Biochemist: The target is a bacterial sulfotransferase family protein.

Target sequence: MTVRIAMWLGPRNLSIALMRSFEARPDTTVSDEPFYAAYLAASGAIHPLRAETLAAQPSDWRDVVRQITGPAPGDKTVWYQKHMAHHMQPDFGLGWI

Starting minibinder sequence: RRFRFYFRPSNGRLYPVNILRVGNWYVASAHDRPDDDDADDEDEDEASEPDMRRLADAILDAARALQ

The two are predicted to dock like this:
């Protein structure tokens, strides 16, 4: 049974250090901004490494939801997810929470 | 059910932390006060790894208390 933590953060670098502290725990897996590629695709935002990001991460928000609500990688018992609120777009659903 | 606490790193500012149980999720937020100025803060108080480890432990303890 996996404890799922969705942390919704503002812009400070503190959020990276916190995620790494969770990641260091042997029982914990982390996801870093799982909706970022979906945000780039839906908004058209211009950002360094846009193409690389879209190639490497799921860019359809429904695929993101499927992944983050599915089994925890590595059978970990804690899954910490770092979310940025501004990545959520008007047409993304929130029913997955 | 909701759990709220303030976290203070050893050399930084207070962080209000909120944890809410929603279904099978623990929805957490920690917001900082607006960064209101000029660069000098950046060198002084990047969160240390021991402080962030303490915060991660506190968040997990709060989540488990809400189970």
């Amino acid at each position: 049974m996996t404890v799922r933590i969705a942390m919704w953060l503002g812009p400070r670098n503190l959020s990276i250090a916190l995620m790494r502290s969770f990641e260091a725990r042997p029982d914990t897996t982390v996801s870093d901004e799982p909706f970022y590629a979906a945000y780039l695709a839906a908004s058209g935002a211009i950002h360094p490494l846009r193409a690389e990001t879209l190639a490497a991460q799921p860019s359809d928000w429904r695929d993101v939801v499927r992944q983050i609500t599915g089994p925890a990688p590595g059978d970990k018992t804690v899954w910490y997810q770092k979310h940025m609120a501004h990545h959520m777009q008007p047409d993304f659903g929130l029913g997955w929470i | 059910r909701r759990f709220r606490f303030y976290f203070r790193p050893s050399n930084g500012r207070l962080y209000p932390v909120n944890i809410l149980r929603v279904g099978n999720w623990y929805v957490a937020s920690a917001h900082d006060r607006p960064d209101d100025d000029d660069a000098d803060d950046e060198d002084e108080d990047e969160a240390s790894e021991p402080d962030m480890r303490r915060l991660a432990d506190a968040i997990l303890d709060a989540a488990r208390a809400l189970q």

All structures and binding outcomes here are computed, not measured.

The first variant makes the binder replacements R13D, Y26W and I59M. R13 has no steady contact, Y26 pairs its backbone with target R4 and A6 and packs against V3 and I5, and I59 meets target I5 and F22. In which direction do they push predicted binding?

Structural biologist: Downward, so the starting design remains the template. D13 stays free, W26 keeps the pairing but loses target V3, and M59 trades target I5 for M7. Either altered side chain may fit less well, but their effects can't be separated.

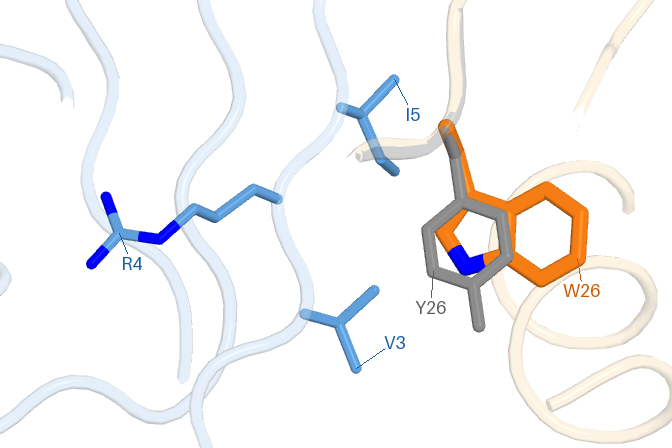
Y26W beside target V3, R4 and I5, with the old side chain gray, the new one orange and target residues blue. Each close-up shows one of several predicted models, with close polar atoms joined by dashes; only those that persist from model to model count as bonds in the text.

Biochemist: Binder E42 has no lasting contact, and L55 rests on target L18. Is E42A with L55M harmful or helpful?

Structural biologist: Neither, by the predictions, and the template stands. A42 stays free, while M55 reaches target L14 as well as L18. Methionine seems an adequate substitute for leucine on this hydrophobic patch.

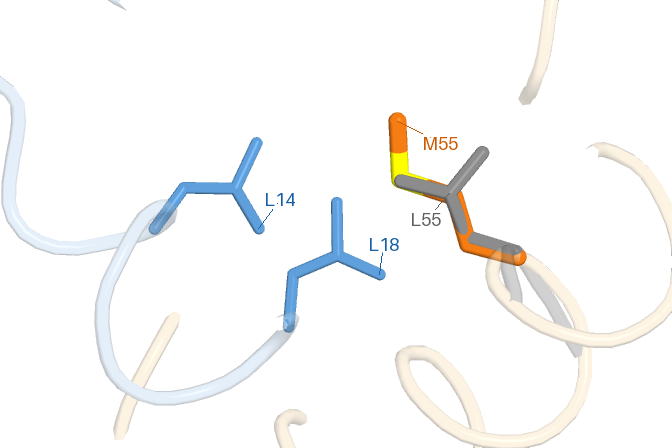
L55M with target L14 and L18.

Biochemist: Binder E46 makes no steady contact, and E49 grazes target S21. Does binding survive E46P and E49Q intact?

Structural biologist: Yes, predicted binding is about the same, and neither is adopted. P46 stays off the target and Q49 still grazes S21, so these charges probably matter little.

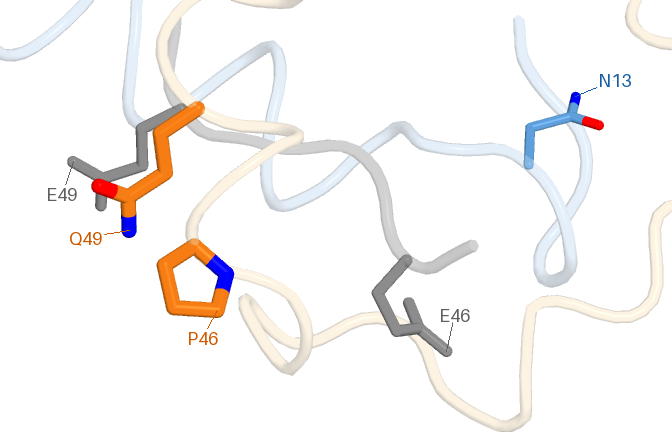
E49Q and E46P, with target N13.

Biochemist: Suppose D32Q and E46Q were introduced, where binder D32 brushes target R12 and E46 is free. What would happen?

Structural biologist: Probably little change in predicted binding, so we keep the template. Q32 brushes the same arginine and Q46 remains free. The aspartate apparently supplies no important charge pairing.

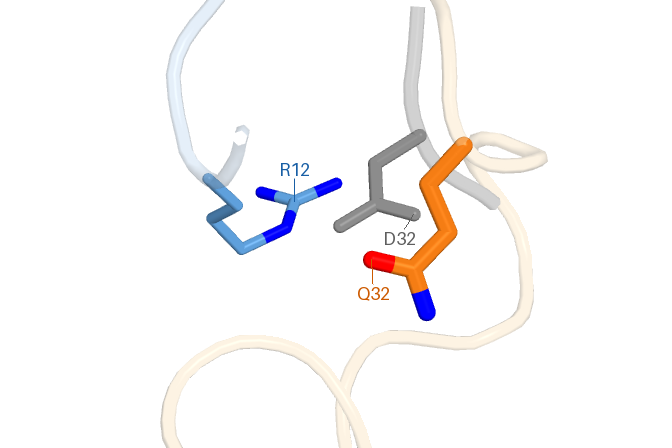
D32Q near target R12.

Biochemist: Binder Y15 lies against target L14, V22 against target I97, and I59 against target I5 and F22. Describe the change in predicted affinity from Y15F, V22A and I59E.

Structural biologist: It falls sharply, and the variant is dropped. The complex can't be placed reliably, so its contacts are unknown. I suspect I59E, since burying a charge among hydrophobic residues is costly, but the smaller A22 or the missing tyrosine hydroxyl could contribute.

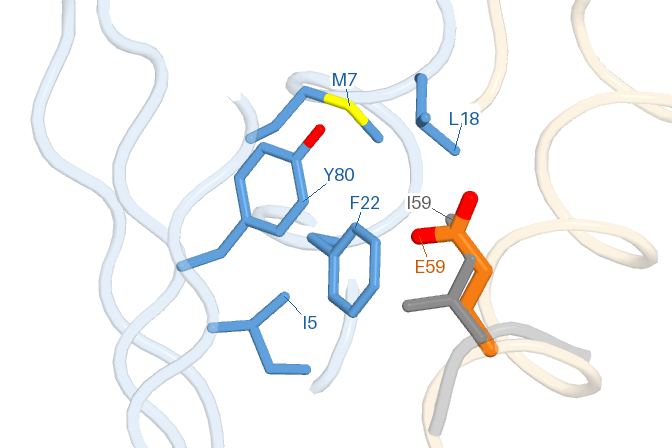
I59E with target I5, M7, L18, F22 and Y80.

Biochemist: N24, in a binder loop, just reaches target R4. Which way does N24Q push binding?

Structural biologist: Nowhere; the prediction stays put, as does the template. The longer amide also skims target M1, presumably too lightly to matter.

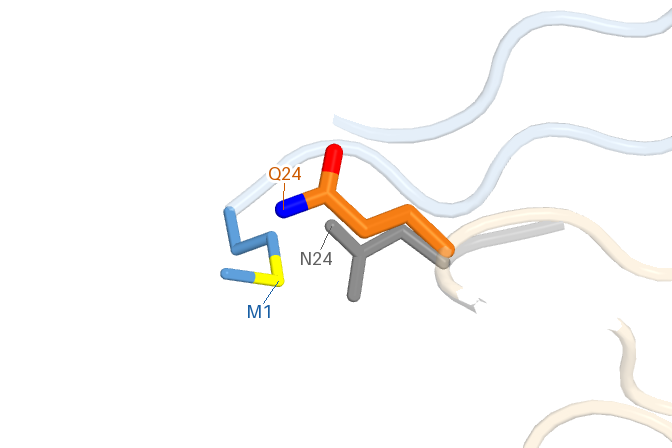
N24Q near target M1.

Biochemist: Is E46L, at that noncontacting position in the binder's first helix, harmful or helpful?

Structural biologist: Neither, the predictions suggest, so it is left out. Leucine finds no partner either, and a hydrophobic side chain likely needs a surface to cover before it helps.

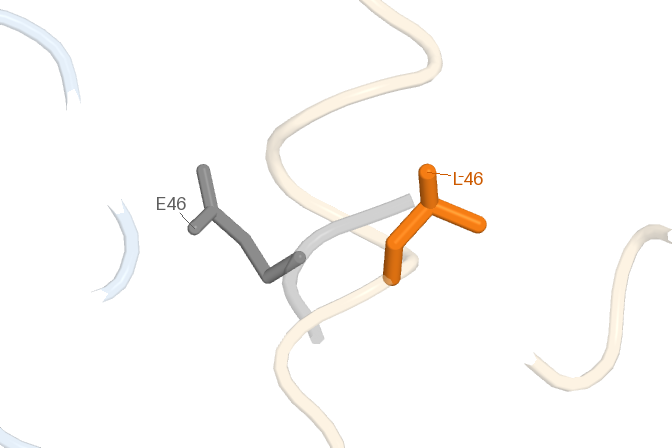
E46L, with the old binder laid onto the new pose and no target residue close enough to draw.

Biochemist: Binder P9 and E44 lack steady contacts, while L55 sits on target L18. Does binding survive P9L, E44N and L55F intact?

Structural biologist: Yes, and it is predicted to improve, making this the new template. L9 packs against target L14, N44 brushes it, and F55 spans target P11 and L18. Binder M52 also gains a backbone hydrogen bond to target S21, and I59 reaches L18. Fuller coverage of this hydrophobic patch is a plausible reason, though the credit belongs to the set.

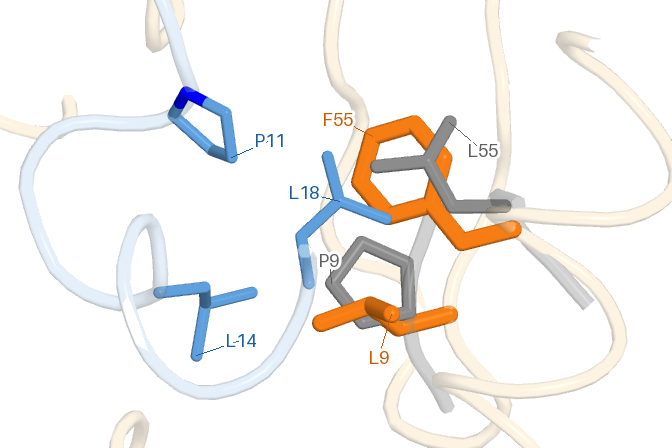
L55F and P9L with target P11, L14 and L18.

Biochemist: Binder S29 and H31 both lean on target L9, H31 also bonding to it backbone to backbone, and F55 covers target P11 and L18. Suppose we introduce S29V, H31E and F55M?

Structural biologist: Binding would probably weaken, so the template is unchanged. V29 only skims target M7 and W8, E31 disengages, and M55 keeps L18 but loses P11. Binder L9 also leaves target L14. Loosening around the target's L9–P11 loop may explain it.

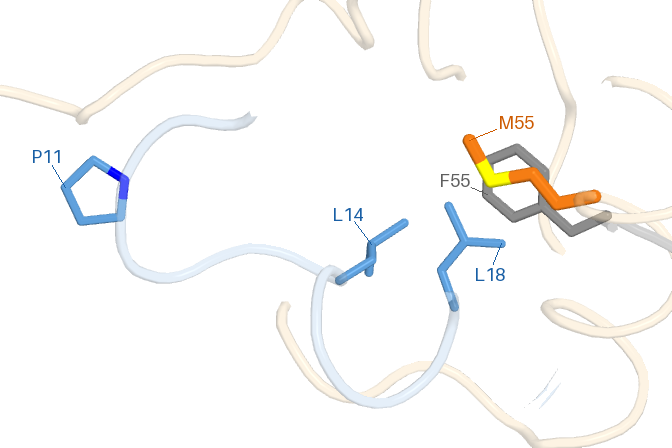
F55M with target P11, L14 and L18.

Biochemist: Binder A56 nestles against target S21 and F22. What change in predicted affinity results from A56R?

Structural biologist: It holds steady, and alanine stays. R56 hydrogen-bonds to the backbone of target S21 but brings its positive charge beside target R25. Binder D57 loses its salt bridge to R25, while A30 gains backbone bonds to target W8 and G10. Gains and losses seem to cancel.

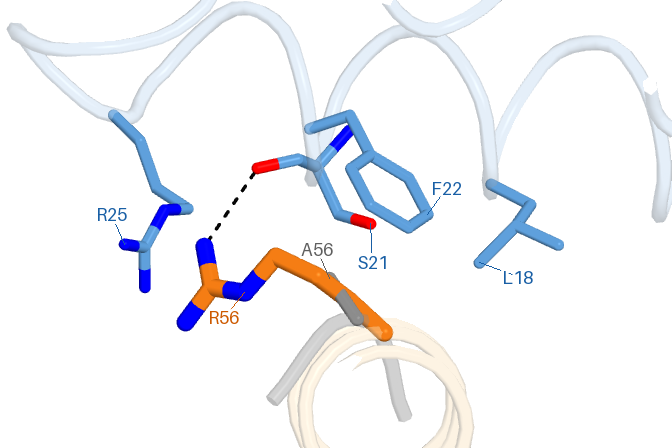
A56R with target L18, S21, F22 and R25.

Biochemist: Next come V22N, A30T and A56N. Binder V22 touches target I97, A30 packs against target M7 and bonds to L9's backbone, and A56 meets target S21 and F22. Which way does binding move?

Structural biologist: Downward in the prediction, so none is kept. N22 hydrogen-bonds to target I97's backbone, and N56 to target S21 and R25. T30 rests on target L9 but loses M7 and the backbone bond. The new polar contacts probably don't repay the lost packing and pairing.

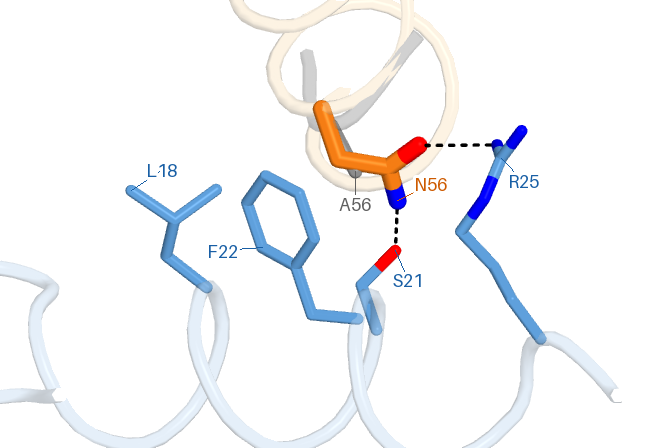
A56N with target L18, S21, F22 and R25.

Biochemist: Binder A28 pairs its backbone with target A6 and W8 and touches M7. Is A28I harmful or helpful?

Structural biologist: Harmful, going by the prediction, so A28 remains. I28 preserves those contacts and adds target I5, but binder I59 loses target I5 and L18, and A56 loses S21. The larger side chain likely crowds the binder's second helix away from the target.

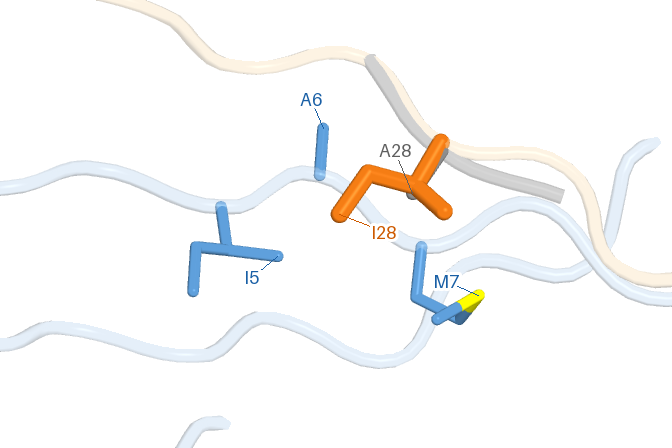
A28I with target I5, A6 and M7.

Biochemist: A39, in a binder loop, has no steady contact. Does binding survive A39L intact?

Structural biologist: Yes, and predicted binding improves, so L39 joins the template. It only grazes target R12, and binder R33 moves near that like charge. These contacts don't explain the gain.

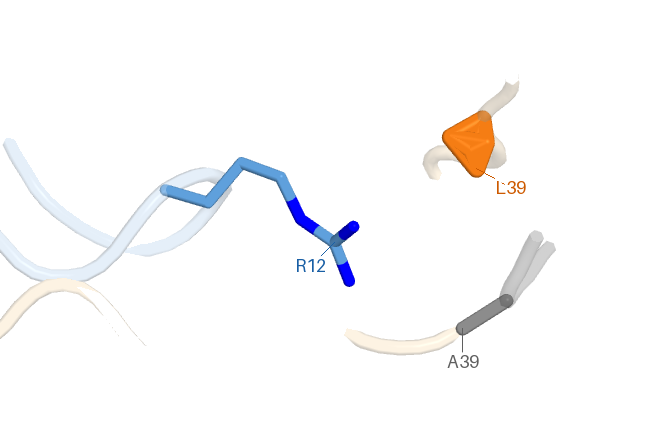
A39L near target R12, with the old binder laid onto the new pose.

Biochemist: Binder Y26 still pairs with target R4 and A6 and covers V3 and I5. H31 bonds to target L9's backbone and touches L9 and R12. What would Y26M with H31R do?

Structural biologist: Binding would likely improve, and both enter the template. M26 keeps the pairing and target I5, which binder A63 now also reaches. R31 holds target L9 and adds a hydrogen bond to G10's backbone. That bond or the slimmer methionine may help. M26 gives up target V3 just as W26 does, so that contact looks dispensable.

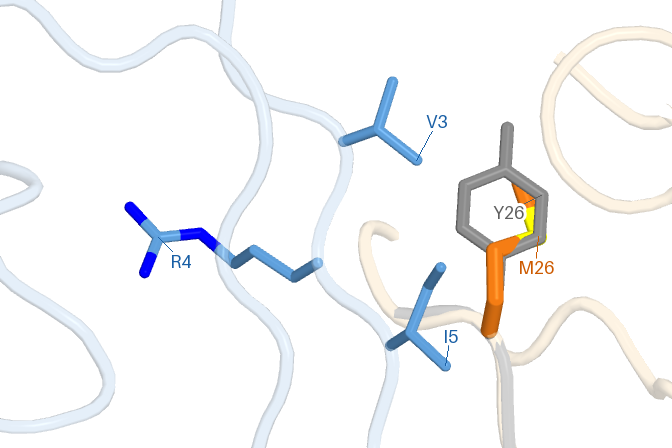
Y26M beside target V3, R4 and I5.

Biochemist: Binder W25 sits among target R4, A6, I68, Q81, W96 and I97, hydrogen-bonding to W96's backbone, while D37 is free. Describe the effect of W25F and D37R on predicted affinity.

Structural biologist: It falls steeply, and the template is retained. F25 gains target T69 but loses Q81 and the hydrogen bond, which requires tryptophan's ring NH. R37 stays free, and binder A30 and R31 lose bonds to target L9 and G10, respectively. The smaller ring is the likelier cause, though it isn't isolated.

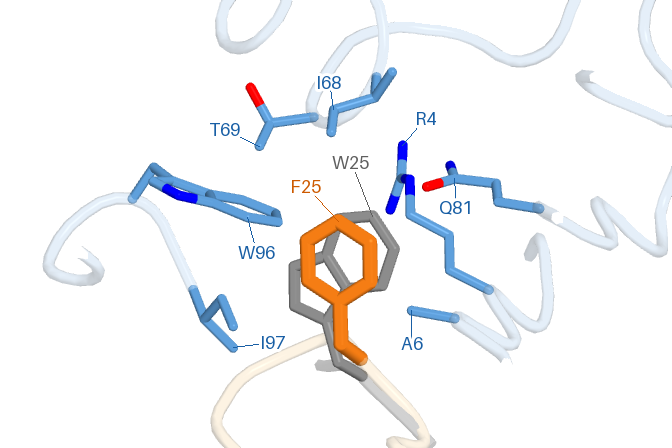
W25F with target R4, A6, I68, T69, Q81, W96 and I97.

Biochemist: Now W25F comes with E42P and A56R. Binder W25 fills that same pocket, E42 is free, and A56 meets target S21 and F22. In which direction does this push binding?

Structural biologist: Downward, though the predicted drop is smaller, and none is adopted. F25 again loses the hydrogen bond and target Q81, and now I97 too. P42 is free, and R56 again bonds to target S21 beside R25. Since A56R alone is neutral and both F25 variants suffer, the pocket probably prefers tryptophan.

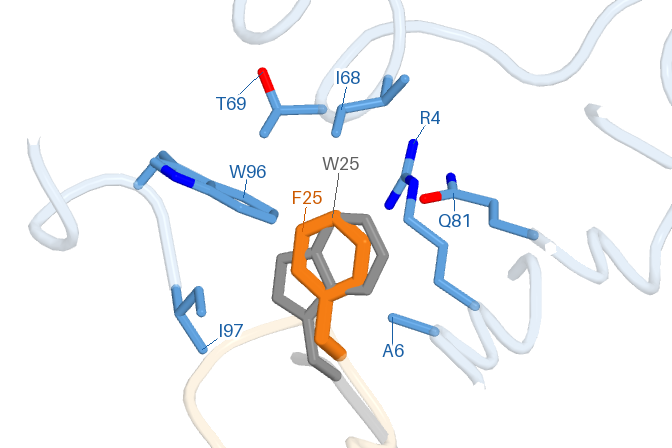
W25F amid target R4, A6, I68, T69, Q81, W96 and I97.

Biochemist: Which design is best overall?

Structural biologist: The template carrying P9L, Y26M, H31R, A39L, E44N and L55F. Its interface is modelled confidently, and its predicted binding is far better than the starting design's.

Final sequence: RRFRFYFRLSNGRLYPVNILRVGNWMVASARDRPDDDDLDDEDNDEASEPDMRRFADAILDAARALQ

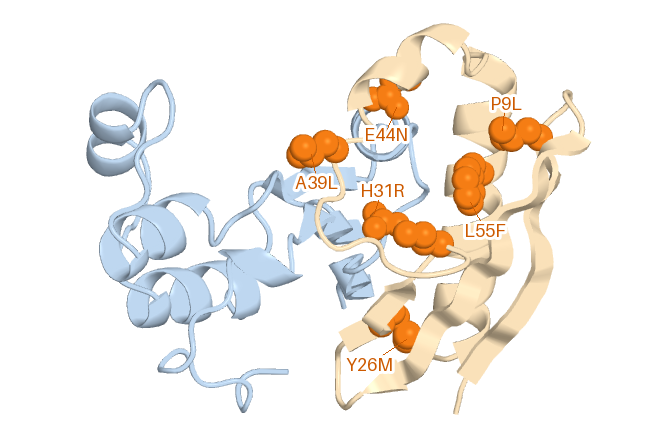
The whole final complex, with the target pale blue, the binder pale orange and side chains that differ from the start as orange spheres.

Biochemist: So what does this target want from a binder?

Structural biologist: The predictions favor a strand that pairs, through binder positions 26 and 28, with the backbone of target R4, A6 and W8, followed by a loop holding target L9 and G10 through A30 and R31. They favor tryptophan at 25, filling the pocket by target I68 and W96, and small alanine at 28. Methionine suits 26, in company with R31.

They also favor hydrophobic coverage, with binder Y15, M52, F55 and I59 over target P11, L14, L18 and F22, and V22 against target I97. Leucine helps at 39 for unclear reasons, while binder positions 24, 32, 46 and 49 tolerate the replacements tried.

They argue against bulk at 28 and, less certainly because those replacements come in groups, against shrinking W25, putting a charge at 59, or trading packing and backbone bonds for polar side-chain contacts.